Student: What is the target, and where is its site?

Tutor: It is a DUF4258 domain-containing protein from a Chloroflexota bacterium, possibly just one domain. The site combines a helical stretch, strands and neighbouring loops.

Student: The target sequence is: MLDNVDDRPVIWDRANRKHIEKDHPERGITVAEVEDAMTDSTREEVPDRKREGYWLVRGRTAAGRRLLVAWVEYRNGRYPVHAHVIGRRGK

The binder, a nanobody, starts as: QVQLVESGGGLVQAGGSLRLSCAASGSISSFAVLGWYRQAPGKQRELVAAIIGGSSIDYADSVKGRFTLSRDNAKNTVYLQMNSLKPEDTAVYYCNVFGNRDYWGQGTQVTVSS

Predicted structure:
């Protein structure tokens, strides 16, 4: 079951922290929540069909929020670049 | 399949400038990492600069402040502006696009004379 998900470290730097938390403050998403979703033992992960090298993860935060996170491989880890809350309309 | 063609290399005196271009055969905005590597004779290929996830730019410490990575999505082109060149920058410079695999150009020689 876990063999089909990437368990490499989640990689943060100033740029992607800023992008997640500061560039889109209306989304109300923190670095901690993204990391929760990316390490959720029940997460679902698929490659992005439109963008080569992007991966899409659906996972839960500690508080139970569901996020869709886009990440790319960088520096031998999972580098998050975008996140939003999954709503009832299938996001 | 993406094809990459580098240009702009050549011979330049130390302290000089060159601008490398990498023209892609398709859209570069759909790829996870875009950038430049270089390889001097007898050395391993090393990162020079990369755009990651369309939003972050990473530079090798040896080039910070001297080199600027940029792109023009409308022209599917990535640029490397190289200023204050040093003999240590002498190498073959390769354009790289990474998605589910690496795509490489043929390389362009940069030679910096003292």
């Amino acid at each position: 079951m876990l063999d089909n998900v990437d368990d490499r470290p989640v990689i943060w730097d100033r740029a992607n922290r800023k992008h997640i938390e500061k560039d889109h403050p209306e989304r109300g998403i923190t670095v901690a929540e993204v990391e929760d979703a990316m390490t959720d033992s029940t997460r679902e992960e698929v490659p992005d069909r439109k963008r080569e090298g992007y991966w899409l993860v659906r996972g839960r935060t500690a508080a139970g929020r569901r996020l869709l996170v886009a990440w790319v491989e960088y520096r031998n880890g999972r580098y998050p670049v975008h996140a939003h809350v999954i709503g009832r309309r299938g996001k | 399949q993406v094809q990459l063609v580098e240009s702009g290399g050549g011979l330049v005196q130390a302290g000089g400038s060159l601008r490398l271009s990498c023209a892609a055969s398709g859209s570069i905005s759909s790829f996870a990492v875009l950038g430049w590597y270089r390889q001097a004779p007898g050395k391993q290929r090393e990162l020079v600069a990369a755009i990651i996830g369309g939003s972050s730019i990473d530079y090798a410490d040896s080039v910070k402040g001297r080199f600027t990575l940029s792109r023009d999505n409308a022209k599917n082109t990535v640029y490397l502006q190289m200023n204050s060149l040093k003999p240590e920058d002498t190498a073959v410079y390769y354009c790289n696009v990474f998605g589910n695999r690496d795509y490489w150009g043929q390389g362009t020689q940069v030679t910096v004379s003292s």

How should I read the results?

Tutor: Every structure and every change in binding comes from a computational model, and none is measured. Numbering runs sequentially along each chain, with no antibody scheme. Each variant is compared with the parent sequence, the best design so far.

Student: What does p.Gly99Ala do in the binder's CDR3?

Tutor: The starting binder cannot be placed reliably, so its contacts are unknown. The mutation is expected to hurt, and the placement stays too uncertain to say why.

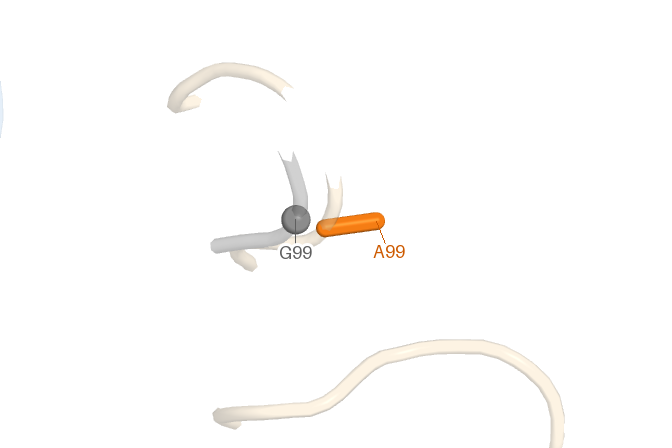
Binder p.Gly99Ala, with the old binder laid onto the new pose, the old residue gray, the new orange, and no target residue (blue elsewhere) near enough to draw. These views use one predicted model apiece and draw its polar contacts as dashes; only those that persist from model to model count as bonds in the text.

Student: And p.Gly53Val, in CDR2?

Tutor: Binder Gly53 has no known partner. Valine comes out behind in the prediction. It restricts the backbone more than glycine, but no dependable structure links that to the loss.

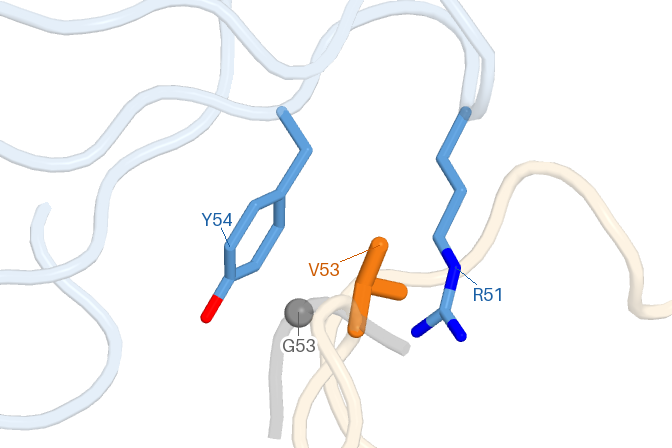
Binder p.Gly53Val with target Arg51 and Tyr54, the old binder laid onto the new pose.

Student: What about p.Ile52Leu/p.Asn100Arg, spanning CDR2 and CDR3?

Tutor: Neither original residue has assignable contacts. Predicted binding is reduced, the pose remains unresolved, and neither mutation can be singled out.

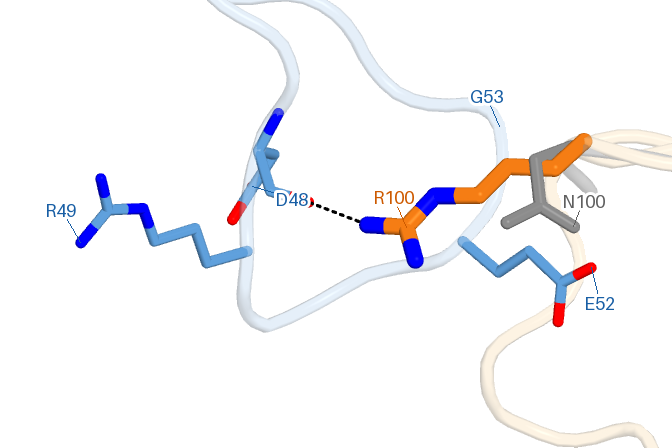
Binder p.Asn100Arg with target Asp48, Arg49, Glu52 and Gly53.

Student: How does p.Ala32Pro/p.Asn100Thr fare, in CDR1 and CDR3?

Tutor: Again the old contacts are unknown. Predicted binding is essentially unchanged, no clear pose emerges, and the parent sequence stays.

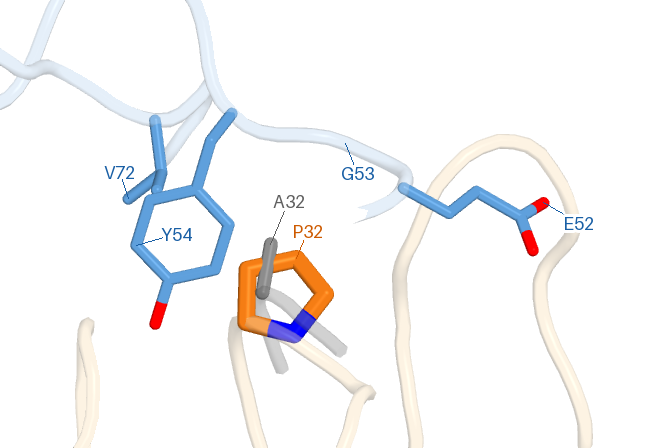
Binder p.Ala32Pro with target Glu52, Gly53, Tyr54 and Val72.

Student: And p.Phe31Tyr/p.Ser56Asp, in CDR1 and CDR2?

Tutor: Their original partners are unknown too. The pair is inferior by the score. It adds a hydroxyl and a negative charge, with no trustworthy pose to show what either meets.

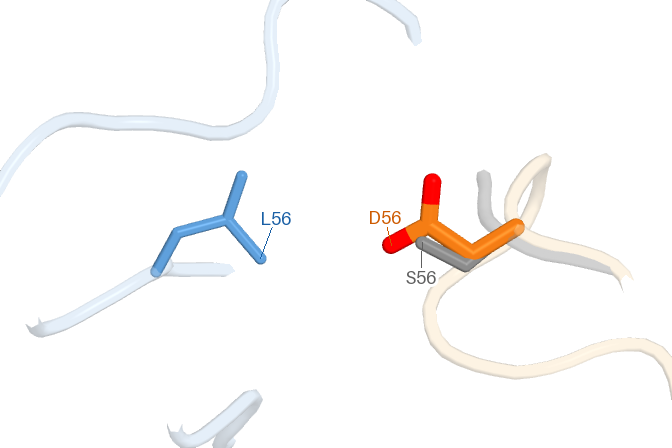
Binder p.Ser56Asp with target Leu56, the old binder laid onto the new pose.

Student: What does p.Asp58Glu do in CDR2?

Tutor: Binder Asp58 has no established contacts here. The mutation is predicted to be damaging. It keeps the charge on a longer side chain, but the uncertain placement offers no explanation.

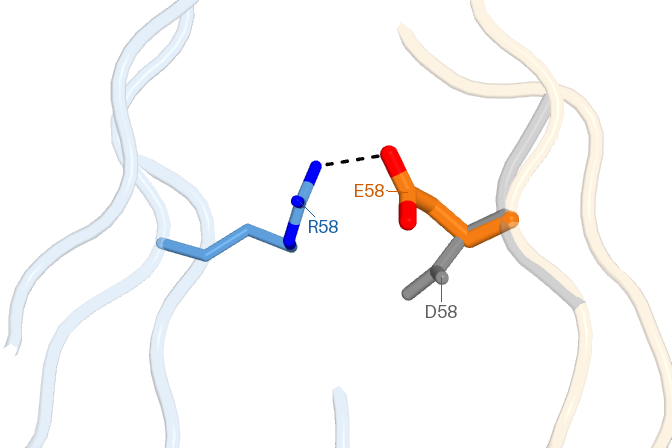
Binder p.Asp58Glu with target Arg58, the old binder laid onto the new pose.

Student: What about p.Phe31Tyr alone?

Tutor: Binder Phe31 has no known partner. Tyrosine comes out ahead in the prediction and enters the parent sequence. The binder now has a credible pose, with Tyr31 against target Glu52, where a more polar ring may suit the charged loop. This suggests that aspartate at binder position 56 was the liability in the earlier pair.

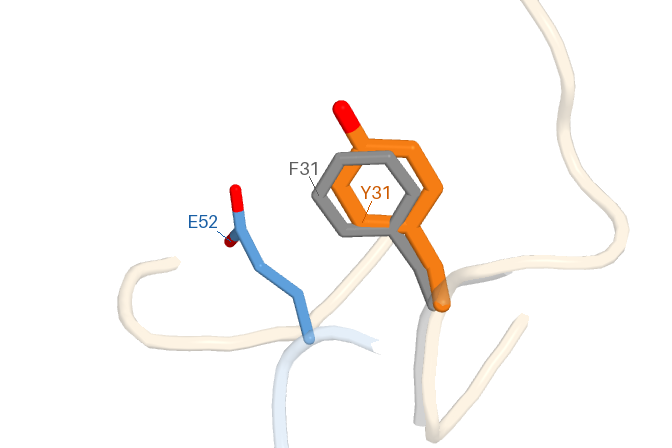
Binder p.Phe31Tyr with target Glu52.

Student: And p.Ile52Met, in CDR2?

Tutor: Binder Ile52 rests against target Tyr74 and Tyr79. Predicted binding is greatly reduced, and the pose becomes unreliable. Those rings may prefer a compact, branched side chain to a long, flexible one.

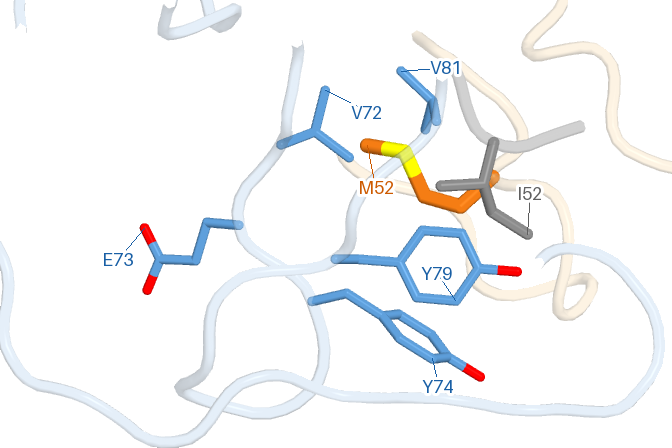
Binder p.Ile52Met with target Val72, Glu73, Tyr74, Tyr79 and Val81.

Student: What happens with p.Ser30Arg/p.Tyr31His, in CDR1?

Tutor: Binder Ser30 shares a backbone-to-backbone hydrogen bond with target Glu52, which Tyr31 also touches. The pair is expected to hurt, and its contacts cannot be assigned. Either added bulk or the smaller ring could disturb the fit between the loops.

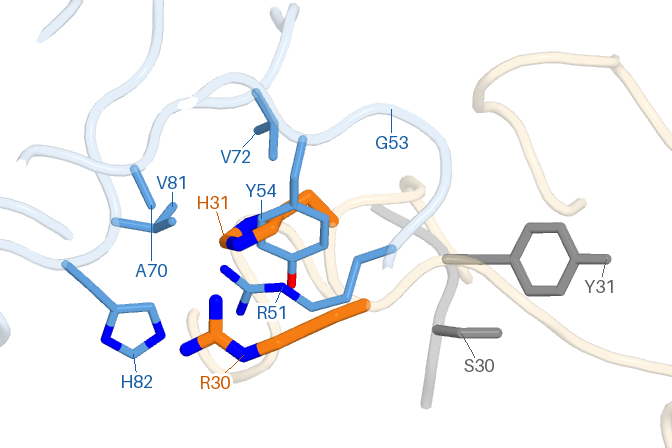
Binder p.Ser30Arg/p.Tyr31His laid onto the earlier pose, with target residues including Arg51, Gly53 and Tyr54.

Student: And p.Ser55Asp/p.Asn100Thr?

Tutor: Ser55, in CDR2, touches and hydrogen-bonds to target His19. Binder Asn100 lies against target Glu52 and bonds to it through the backbone. The variant is inferior by the score and has no settled pose. Disruption at either spot could be responsible.

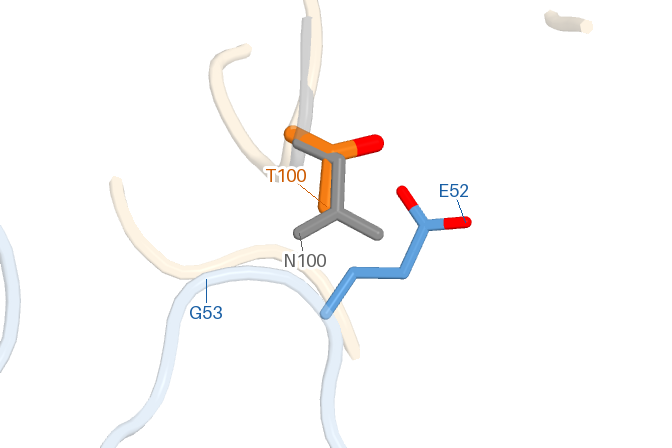
Binder p.Asn100Thr with target Glu52 and Gly53.

Student: What does p.Ser56Ile do?

Tutor: Ser56, in CDR2, sits against target Ala15 and Tyr79. Predicted binding is greatly improved, and this becomes the parent sequence. Isoleucine keeps those neighbours and reaches target Asn16, His19 and Val81, probably filling a partly hydrophobic hollow between helix and strand.

Elsewhere, binder Val33 meets target Tyr74, binder Phe98 meets target Glu73, and binder Asn100 gains a hydrogen bond to target Glu52. Binder Ser55 lets go of target His19, so that contact appears dispensable.

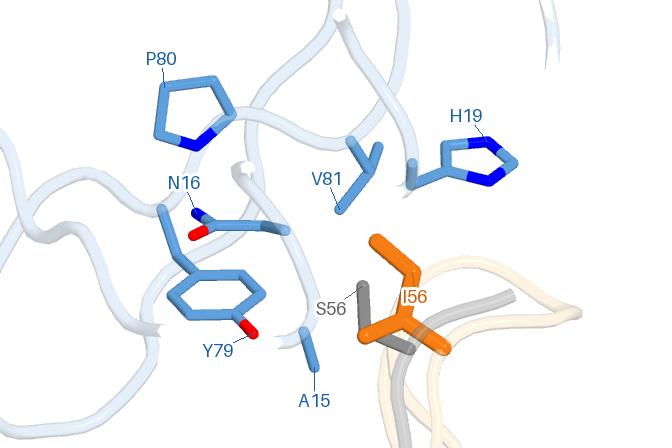
Binder p.Ser56Ile with target Ala15, Asn16, His19, Tyr79, Pro80 and Val81.

Student: How about p.Arg101Asn, in CDR3?

Tutor: Binder Arg101 only grazes target Glu52. The variant comes out far behind in the prediction and cannot be placed reliably. Losing positive charge near a glutamate might matter, but so faint a contact does not explain so large a drop.

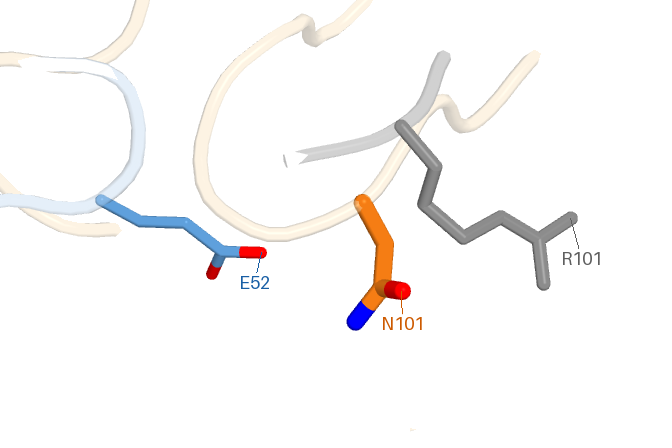
Binder p.Arg101Asn laid onto the earlier pose, with target Glu52.

Student: And p.Phe98Lys/p.Arg101Asn, both in CDR3?

Tutor: Binder Phe98 leans on target Glu73, while Arg101 brushes target Glu52. The pair is predicted to be advantageous, and both mutations are carried forward. Lys98 and Asn101 each only skim Glu52, and binder Asn100 gains a hydrogen bond to the backbone of target Gly53.

Since p.Arg101Asn alone is expected to hurt badly, lysine makes the difference in this background. It may restore positive charge near the target's glutamates, though no salt bridge appears.

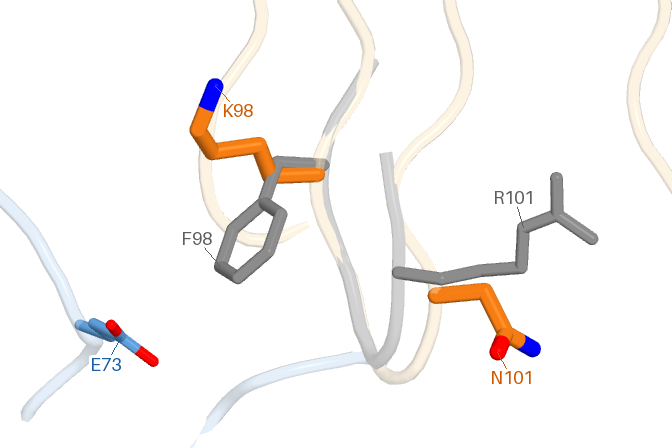
Binder p.Phe98Lys/p.Arg101Asn with target Glu73.

Student: What about p.Ile57Leu, in CDR2?

Tutor: Binder Ile57 scarcely reaches target Ala15. The swap is predicted to be tolerated without real gain, so the parent sequence stays. Leucine makes the same marginal contact, which probably explains the indifference.

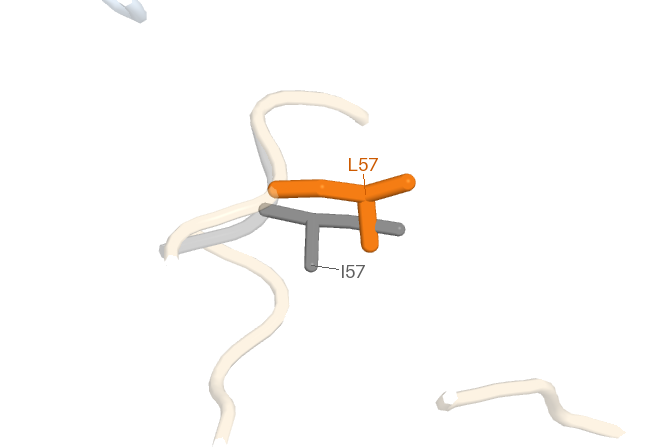
Binder p.Ile57Leu, with no target residue near enough to draw.

Student: And p.Asp58Phe?

Tutor: Binder Asp58 presses against target Tyr74 and hydrogen-bonds to it, while lying near the like charge of target Asp13. Phenylalanine is far inferior by the score. It hardly reaches Tyr74, and binder Val33 loses that ring too. The hydrogen bond and fit seem worth more than relief from repulsion.

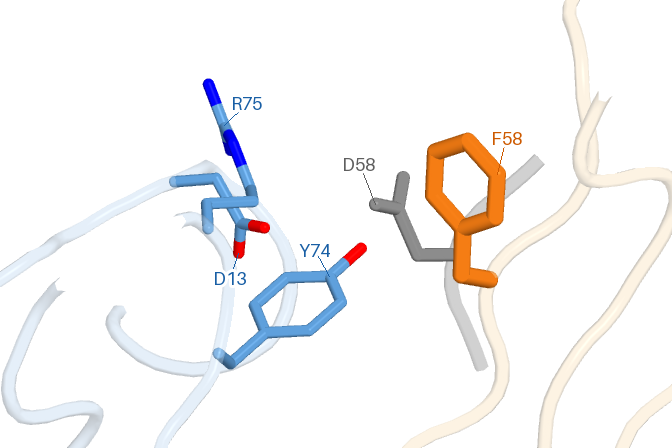
Binder p.Asp58Phe with target Asp13, Tyr74 and Arg75.

Student: What does p.Asn100Thr/p.Asn101Arg do?

Tutor: Binder Asn100 nestles against target Glu52, bonding to it and to the backbone of target Gly53, while binder Asn101 just brushes Glu52. Predicted binding is about unchanged, and the parent sequence stays. Thr100 keeps only a hydrogen bond to Glu52, and Arg101 finds no lasting partner. Added positive charge might offset the lost bonds, but the contacts do not establish that.

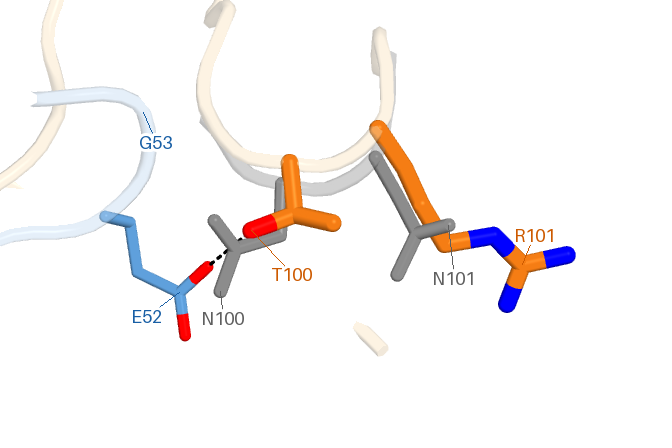
Binder p.Asn100Thr/p.Asn101Arg with target Glu52 and Gly53.

Student: Which design is best overall?

Tutor: The one carrying p.Phe31Tyr/p.Ser56Ile/p.Phe98Lys/p.Arg101Asn comes out far ahead of the start in the prediction, with a confidently modelled interface. Its sequence is: QVQLVESGGGLVQAGGSLRLSCAASGSISSYAVLGWYRQAPGKQRELVAAIIGGSIIDYADSVKGRFTLSRDNAKNTVYLQMNSLKPEDTAVYYCNVKGNNDYWGQGTQVTVSS

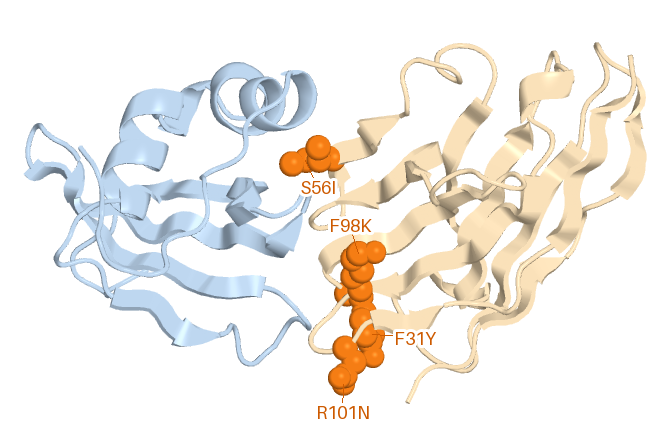
The whole final complex, with the target pale blue, the binder pale orange and side chains that differ from the start as orange spheres.

Student: What does this target want from a binder?

Tutor: The predictions favor a CDR1 that follows the target's loop, with backbone bonds from binder Ser30 and Ala32 to target Glu52 and Tyr31 alongside. In CDR2 they favor branched hydrophobic side chains: Ile52 against target Tyr74 and Tyr79, and Ile56 between helix and strand. Binder Val33, Ala50 and the short, hydrogen-bonding Asp58 also surround Tyr74, while the backbones of binder Gly53 and Gly54 bond to target Tyr54. In CDR3 they favor a polar residue at 100 that bonds to Glu52, and apparently a positive charge nearby.

They disfavor methionine at binder position 52, phenylalanine at 58, probably aspartate at 56, and removing Arg101 without Lys98 present. Valine at 53, glutamate at 58 and alanine at 99 also come out behind, though only in a binder whose pose is uncertain.